# An antibody Fv against a fungal DRBM domain-containing protein

The binder covers a mostly helical surface on a DRBM domain-containing protein from sordariomyceta. Two helical stretches and nearby loops form a patch with a nonpolar centre and charged residues around it.

Target: MPSRAHSSSGSSASSTSSWQDRLEEICRGAQLMPPVFQIVSDRRGGRTAWSSRVTVYGQTLAARYWYDGKNLNNAREDAAECAIKWLGTVNDQPRYRSWGTWY

Starting Fv: VH: QVQLVQSGAEVKKPGASVKVSCKASGYNFDVYHMHWVRQAPGQGLEWMGRILPVVAQTKYAPRLQDRVTMTRDTSTSTVYMELSSLRSEDTAVYYCARSPILPYLPSEVWGQGTTVTVSS VL: DVVMTQSPLSLPVTLGQPASISCKSSQSLVNNQGYTLLNWFQQRPGQSPRRLIYKASTRDSGVPDRFSGSGSGTDFTLKISRVEAEDVGVYYCMQNIQTQWTFGQGTRLEIK

The two are predicted to dock like this:
């Protein structure tokens, strides 16, 4: 079972672009490869829950929540928001790995 | 084209607070860091903190983290820096500065500065 | 904290002559991607700081080519090949390898 259902807040403002659009813009402006999303699933108790991961700047970030199968875009939005928050702190990470190495 | 316009000079008494604004124009406000740096008279530059407006994510200098708050208003493309419990050593010119989300990219821009004077 | 140490702190220079400013960091400024995150700023009297150099050696937009940056790891140099009257001001090195920026003490360049 999903541990927590999430009611999205990422599309509340009329002039606000989606989290996926913002992440793509950040990557384009930063001369990074475009973000790559994966949909993942988990079956518990006869129900399937869905989530997403996104790969950006050499890191794979997971969405916070699990979603109903008809809300897959919300999973991608969740993952995108997490990636943006991570990118904002990438300098704060004492080390991060590119291809599994530490410095 | 890219501009950061700061609010006007302020005179404050010790113990008060000050809130300085920095209005951005000419670029996508959400996706750049906004830093605050201050300079006491005749002194060097001191980093105070930064905010990423899209997520309101902040980091503050450890010396100031108990007294500084940074916020933004996306609808007006404005960042605010509030410093509380003012002391005379907080007398300085306060600058906002835009930087890219990744530190090796070009396009850093600075505001004109806001003089804050703290005197009894 | 990454400590940035500049020398000299005062630099009188004859107009048209070269100038050189040193900056040392307390730790390497090379990140995981191989970028050297060292910046040079100019602050003319009464003005906001202006970035001259980023990534140790890349001139920012509109910066004259008489300004050059060099160095790696922890030792860095800003050079002005021919000082002009408009170059008077204070020069700062700054690291942005961490989110917390730290600046050198400043080097005051004056025409003698």
């Amino acid at each position: 079972m999903p541990s927590r259902a999430h009611s999205s807040s990422g599309s509340s403002a009329s002039s606000t672009s989606s989290w996926q659009d913002r992440l793509e813009e950040i990557c384009r402006g930063a001369q990074l490869m475009p973000p790559v999303f994966q949909i993942v699933s988990d079956r518990r108790g006869g129900r399937t829950a869905w989530s997403s991961r996104v790969t950006v700047y050499g890191q794979t970030l997971a969405a916070r929540y699990w979603y109903d199968g008809k809300n897959l875009n919300n999973a991608r939005e969740d993952a995108a928001e997490c990636a943006i928050k991570w990118l904002g702190t990438v300098n704060d990470q004492p080390r991060y790995r590119s291809w599994g190495t530490w410095y | 084209q890219v501009q950061l316009v700061q609010s006007g000079a302020e005179v404050k008494k010790p113990g008060a607070s000050v809130k300085v604004s920095c209005k951005a124009s000419g670029y996508n406000f959400d996706v750049y860091h906004m830093h605050w740096v201050r300079q006491a008279p005749g002194q060097g530059l001191e980093w105070m903190g930064r905010i990423l407006p899209v997520v309101a994510q902040t980091k503050y200098a450890p010396r100031l983290q108990d007294r500084v708050t940074m916020t933004r208003d996306t609808s007006t493309s404005t960042v605010y820096m509030e410093l509380s419990s003012l002391r005379s050593e907080d007398t300085a010119v306060y600058y906002c500065a835009r930087s890219p989300i990744l530190p090796y990219l070009p396009s850093e821009v600075w505001g004109q500065g806001t003089t804050v004077t703290v005197s009894s | 904290d990454v400590v940035m140490t500049q020398s000299p702190l005062s630099l009188p220079v004859t107009l048209g002559q070269p100038a050189s400013i040193s900056c040392k960091s307390s730790q390497s400024l090379v990140n995981n991607q191989g970028y050297t995150l060292l910046n040079w700023f100019q602050q003319r009297p009464g003005q906001s700081p202006r970035r001259l150099i980023y990534k140790a050696s890349t001139r920012d937009s509109g910066v004259p080519d008489r300004f050059s940056g060099s160095g790696s790891g922890t030792d860095f140099t800003l050079k002005i090949s021919r000082v002009e009257a408009e170059d008077v001001g204070v020069y700062y090195c700054m690291q942005n390898i961490q989110t917390q920026w730290t600046f050198g003490q400043g080097t005051r360049l004056e025409i003698k």

Binder residues are marked HC (heavy chain) or LC (light chain), and unmarked residues belong to the target. Numbering is sequential along each chain rather than following an antibody scheme. All structures and outcomes here are computed predictions, untested by experiment.

At the start, HC Ile101 and HC Leu102 in CDR-H3 cover Ile26, Ala30, Leu32, Tyr57, Leu87 and Gly88. CDR-H2 rests against Trp19 and Lys85, while CDR-H1 makes polar contacts with Arg22 and Glu25. The light chain reaches Tyr57, Asn91 and Asp92. Each round mutates the baseline, the best design so far, and is compared with it.

## Round 1: LC p.Ile97Gln

LC p.Ile97Gln leaves predicted binding about the same and is not kept. Both side chains only graze Asn91 from CDR-L3, so the new amide gains no evident partner.

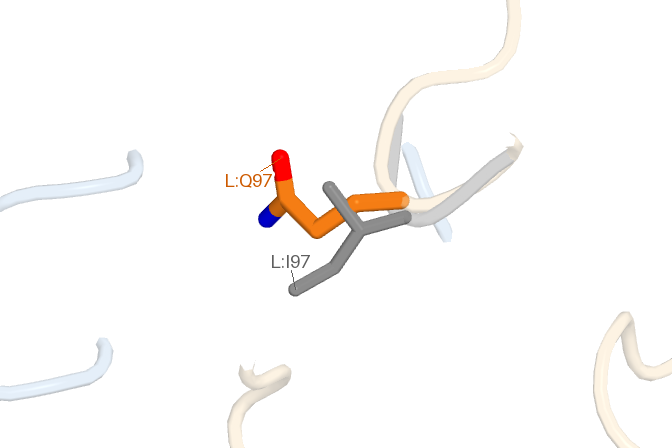
LC p.Ile97Gln, with the old side chain gray and the new one orange; target residues, blue in close-ups, are too distant to appear here. Throughout, dashed lines are the polar contacts of just the one model drawn; some don't hold up in repeat predictions, and the text doesn't count them.

## Round 2: LC p.Gln98Arg

LC p.Gln98Arg gives a better predicted binder and becomes the baseline. Glutamine at this CDR-L3 position brushes Asn91, and arginine also brushes Asp92. A positive charge near that carboxylate may help, but no salt bridge appears, and such faint contacts do not establish the cause.

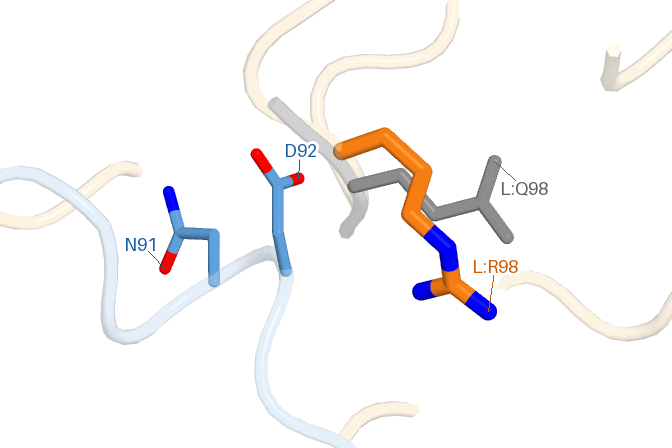
LC p.Gln98Arg beside target Asn91 and Asp92.

## Round 3: HC p.Val55Ile and LC p.Thr99Asn

Together, HC p.Val55Ile and LC p.Thr99Asn make a poorer predicted binder, and both are dropped. In CDR-H2, isoleucine lies against Trp19 and Lys85 as valine does. In CDR-L3, asparagine loses threonine's hydrogen bonds to Asp92 and merely skims Asn91.

HC Arg50 and HC Gln57 also lose their bonds to the backbone of Gly88 and Lys85, respectively. The disrupted polar network probably explains the decline, though either mutation could contribute.

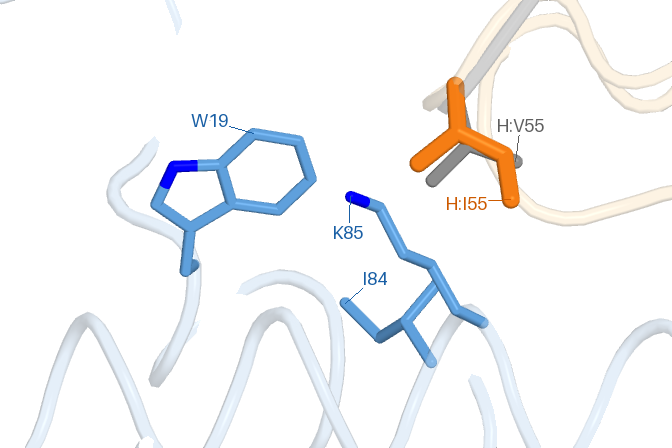
HC p.Val55Ile with target Trp19, Ile84 and Lys85.

## Round 4: LC p.Asn31Asp

With LC p.Asn31Asp, the design is neither a better nor a poorer predicted binder, so the baseline stands. This CDR-L1 position has no lasting target contact as either amide or acid.

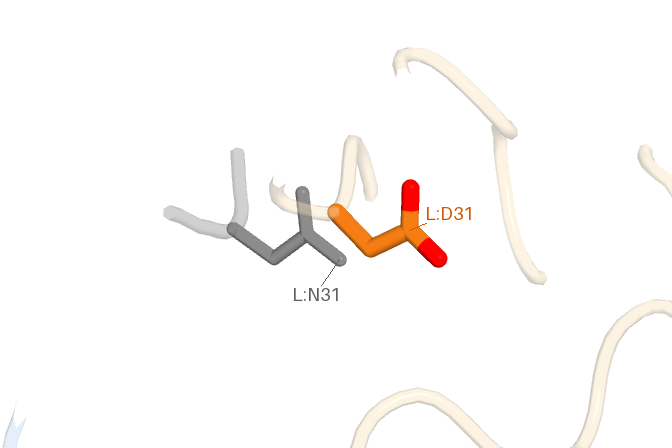
LC p.Asn31Asp, with no target residue near enough to draw.

## Round 5: HC p.Leu105Thr and LC p.Gln33Asp

Pairing HC p.Leu105Thr with LC p.Gln33Asp produces a better predicted binder, and both carry forward. The smaller threonine in CDR-H3 preserves leucine's contact with Ala30. In CDR-L1, aspartate stays against Tyr57 and adds a hydrogen bond to it. A carboxylate is a good acceptor for a tyrosine hydroxyl, making this a plausible source of the gain, although neither mutation is tested alone.

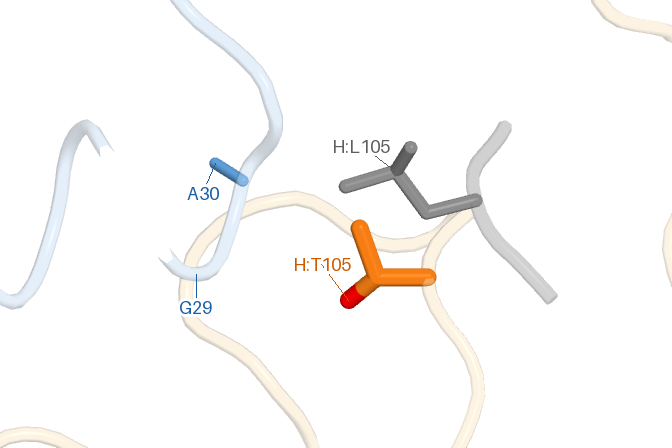
HC p.Leu105Thr next to target Gly29 and Ala30.

## Round 6: HC p.Val31Lys and HC p.Ile101Arg

HC p.Val31Lys and HC p.Ile101Arg yield a far poorer predicted binder and are discarded. In the baseline, HC Val31 of CDR-H1 sits against Arg22, Glu25 and Ile26, while HC Ile101 covers Ile26 and Leu87. The mutant cannot be placed reliably on the target, so its contacts are unknown. Burying long, charged side chains around Ile26 is probably costly, and Arg22 may repel them.

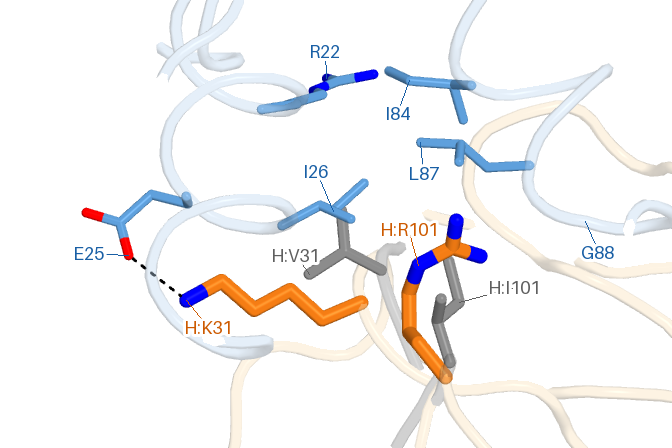
HC p.Ile101Arg and HC p.Val31Lys with target Arg22, Glu25, Ile26, Ile84, Leu87 and Gly88.

## Round 7: LC p.Asn31Asp and LC p.Leu37Tyr

Combining LC p.Asn31Asp with LC p.Leu37Tyr in CDR-L1 gives a comparable predicted binder, and neither is retained. The pose shifts, and the aspartate now forms a salt bridge with Arg95. LC position 37 has no steady contact before or after.

LC Asp33, however, loses Tyr57, and HC Arg50 replaces HC Lys59 as the salt-bridge partner of Asp92. Gains and losses appear to cancel.

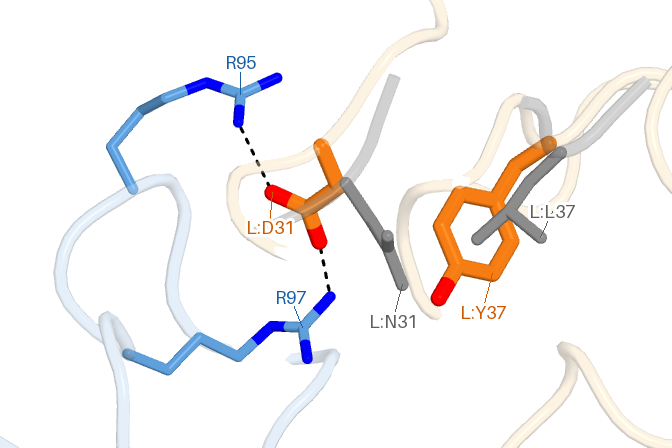
LC p.Asn31Asp and LC p.Leu37Tyr with target Arg95 and Arg97, the old binder overlaid on the new pose.

## Round 8: HC p.Tyr104Met and LC p.Arg98Asn

Predicted binding hardly moves with HC p.Tyr104Met and LC p.Arg98Asn, so the baseline is unchanged. The CDR-H3 tyrosine lightly touches Ala30, Leu32 and Tyr57, whereas methionine grazes only Tyr57. Asparagine, like arginine, skims Asn91 and Asp92. Removing the charge has no clear cost in this pairing, which cautions against a purely electrostatic reading of round 2.

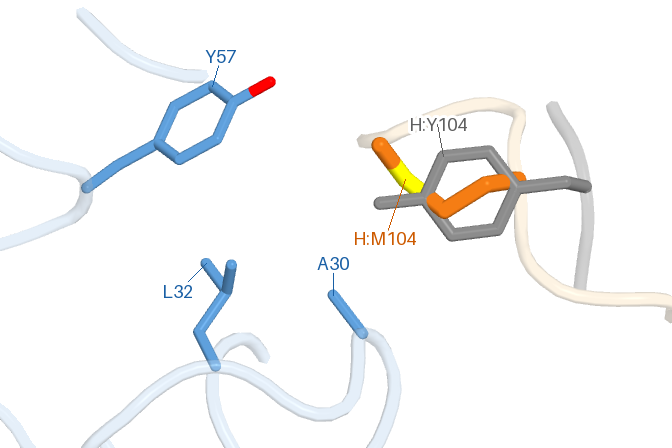
HC p.Tyr104Met near target Ala30, Leu32 and Tyr57.

## Round 9: LC p.Arg98Lys

LC p.Arg98Lys makes a roughly equivalent predicted binder, and arginine stays. Lysine keeps the positive charge and the glancing contact with Asn91 and Asp92, suggesting that the guanidinium group itself is dispensable.

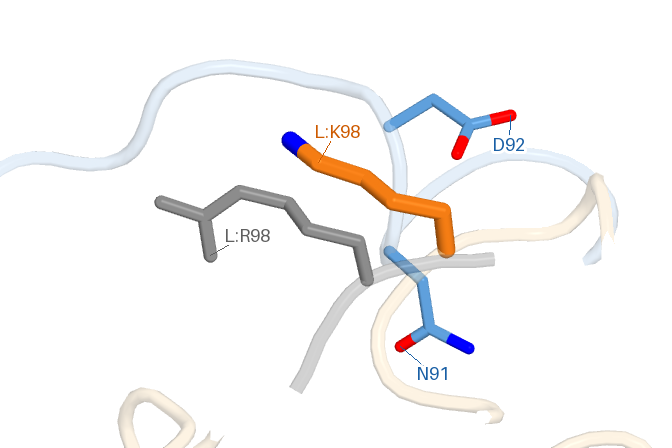
LC p.Arg98Lys beside target Asn91 and Asp92.

## Round 10: HC p.Val54Trp and LC p.Asn32Phe

The design carrying HC p.Val54Trp and LC p.Asn32Phe is a poorer predicted binder and is set aside. In CDR-H2, tryptophan keeps valine's contacts with Trp19 and Arg22 and adds Ser18. In CDR-L1, phenylalanine exchanges asparagine's contact with Tyr96 for Arg95, Arg97 and Tyr103, and its backbone hydrogen-bonds to Arg97. These broader contacts do not explain the decline, though accommodating either ring may carry a cost.

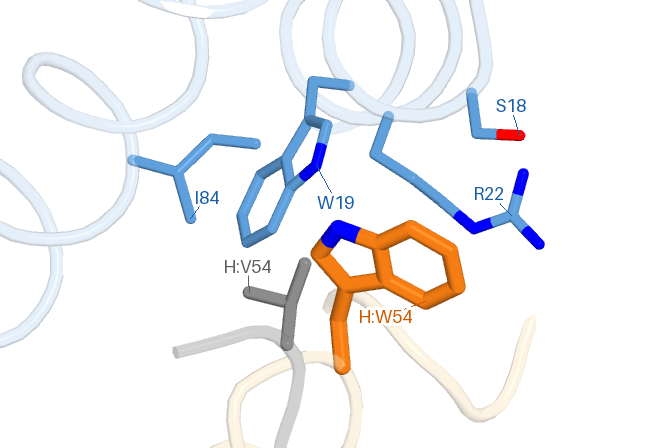
HC p.Val54Trp with target Ser18, Trp19, Arg22 and Ile84.

## Round 11: HC p.Arg50Ser

HC p.Arg50Ser has little effect on predicted binding and is not adopted. Shortening this CDR-H2 side chain removes its hydrogen bond to the Gly88 backbone and leaves it without a stable target contact. That bond may be expendable, or a new one between the HC Ile101 backbone and Asn91 may compensate.

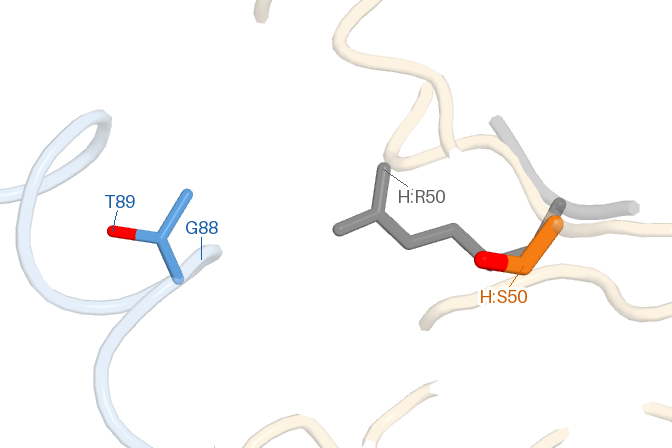
HC p.Arg50Ser near target Gly88 and Thr89.

## Round 12: HC p.Asn28Ser and HC p.Tyr104Arg

HC p.Asn28Ser and HC p.Tyr104Arg give a better predicted binder, which becomes the baseline. Serine in CDR-H1 loses asparagine's packing against Glu25 but keeps the hydrogen bond. Where tyrosine makes only light contact, arginine settles against Ala30 and Leu32 and hydrogen-bonds to the backbone of Ala30 and Gln31.

Arginine suits this helix end, since its aliphatic stem can cover nonpolar side chains while its tip donates to exposed carbonyls. It is the likelier contributor, but its effect is not isolated.

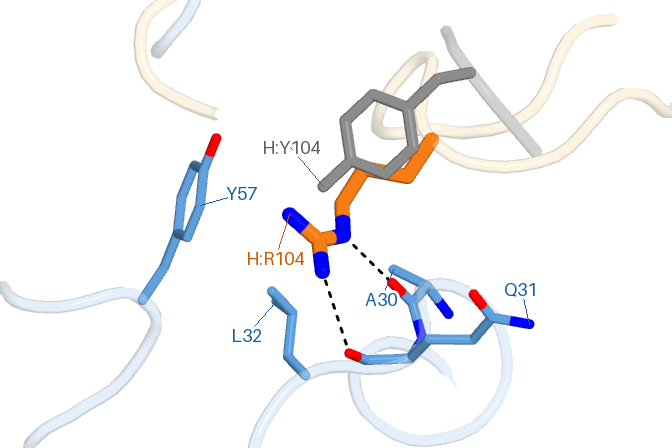
HC p.Tyr104Arg with target Ala30, Gln31, Leu32 and Tyr57.

## Round 13: HC p.Ser28Tyr and HC p.Arg104Trp

Introducing HC p.Ser28Tyr and HC p.Arg104Trp results in a poorer predicted binder, so neither is kept. Tyrosine leans on Arg22 and Glu25 without serine's hydrogen bond. Tryptophan retains the bond to the Ala30 backbone and meets Tyr57, but gives up the Gln31 bond and the packing against Ala30 and Leu32. The aromatic contacts seemingly fail to repay these losses.

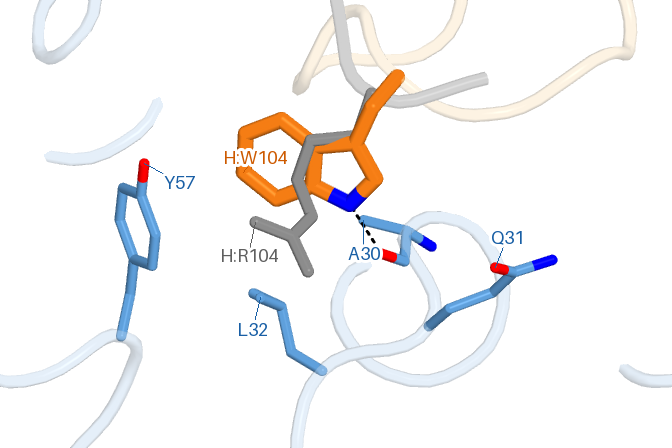
HC p.Arg104Trp with target Ala30, Gln31, Leu32 and Tyr57.

## Round 14: HC p.His33Tyr and HC p.Arg104Leu

With HC p.His33Tyr and HC p.Arg104Leu, the Fv is a poorer predicted binder, and the baseline holds. Tyrosine in CDR-H1 preserves histidine's contact with Gly88 and adds a hydrogen bond to that residue's backbone. Leucine has no side-chain donor and scarcely reaches Ala30. Losing arginine's hold on the helix end probably outweighs the new bond.

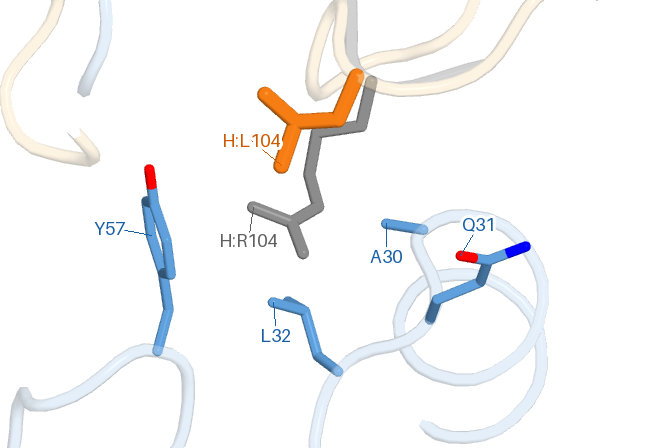
HC p.Arg104Leu with target Ala30, Gln31, Leu32 and Tyr57.

## Round 15: HC p.Val54Tyr and HC p.Thr105Ser

HC p.Val54Tyr plus HC p.Thr105Ser makes a far poorer predicted binder and is rejected. Tyrosine extends valine's contact with Trp19 to Arg22 and Ile84. Threonine rests on Gln31 in this baseline, whereas serine only brushes Gly29 and Ala30.

Neighbouring HC Arg104 also loses its packing and its bond to the Gln31 backbone. Either added bulk in CDR-H2 or the missing threonine methyl could be unseating this part of CDR-H3.

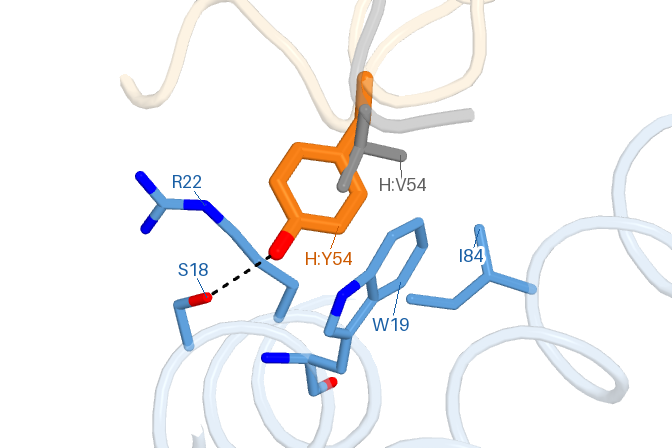
HC p.Val54Tyr with target Ser18, Trp19, Arg22 and Ile84.

## Round 16: LC p.Ile97Leu

LC p.Ile97Leu leaves predicted binding essentially level and is not carried forward. Like isoleucine and glutamine, leucine makes only marginal contact with Asn91, consistent with a tolerant peripheral position.

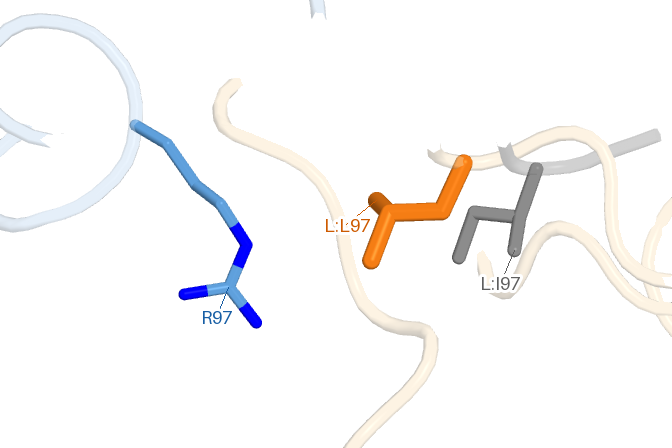
LC p.Ile97Leu near target Arg97.

## The final design and what the target favors

The best design is the round 12 baseline, a far better predicted binder than the start, with a confidently modelled interface. It carries HC p.Asn28Ser, HC p.Tyr104Arg, HC p.Leu105Thr, LC p.Gln33Asp and LC p.Gln98Arg.

Final Fv: VH: QVQLVQSGAEVKKPGASVKVSCKASGYSFDVYHMHWVRQAPGQGLEWMGRILPVVAQTKYAPRLQDRVTMTRDTSTSTVYMELSSLRSEDTAVYYCARSPILPRTPSEVWGQGTTVTVSS VL: DVVMTQSPLSLPVTLGQPASISCKSSQSLVNNDGYTLLNWFQQRPGQSPRRLIYKASTRDSGVPDRFSGSGSGTDFTLKISRVEAEDVGVYYCMQNIRTQWTFGQGTRLEIK

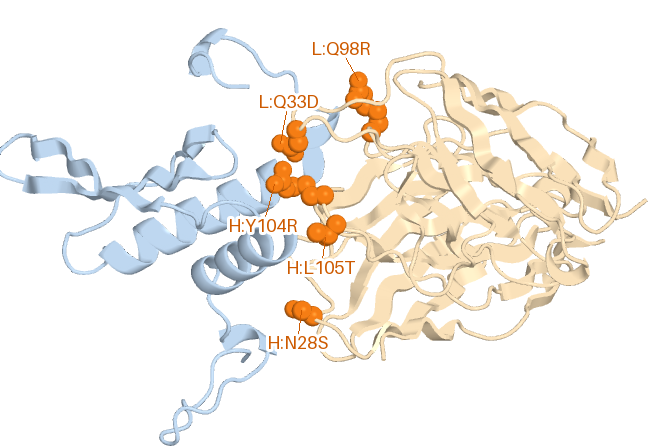
The final complex, with the target pale blue, the binder pale orange and side chains that differ from the start as orange spheres.

The predictions favor an aliphatic core: HC Val31 and HC Ile101 over Ile26, HC Leu102 against Ala30, Leu32 and Tyr57, and compact HC Val54 and HC Val55 on Trp19.

Around it, they favor matched polar groups. HC Arg104 donates to the backbone of Ala30 and Gln31, with HC Thr105 alongside. LC Asp33 pairs with Tyr57, HC Ser28 with Glu25, HC Asp30 with Arg22, and HC Gln57 with the Lys85 backbone. LC Thr99 and HC Lys59 engage Asp92, and arginine or lysine serves nearby at LC position 98.

The changes to avoid, all inferred from paired mutations, are positive charges over Ile26, aromatic bulk at HC position 54, and replacements that sacrifice the hydrogen bonds of HC Arg104 or LC Thr99.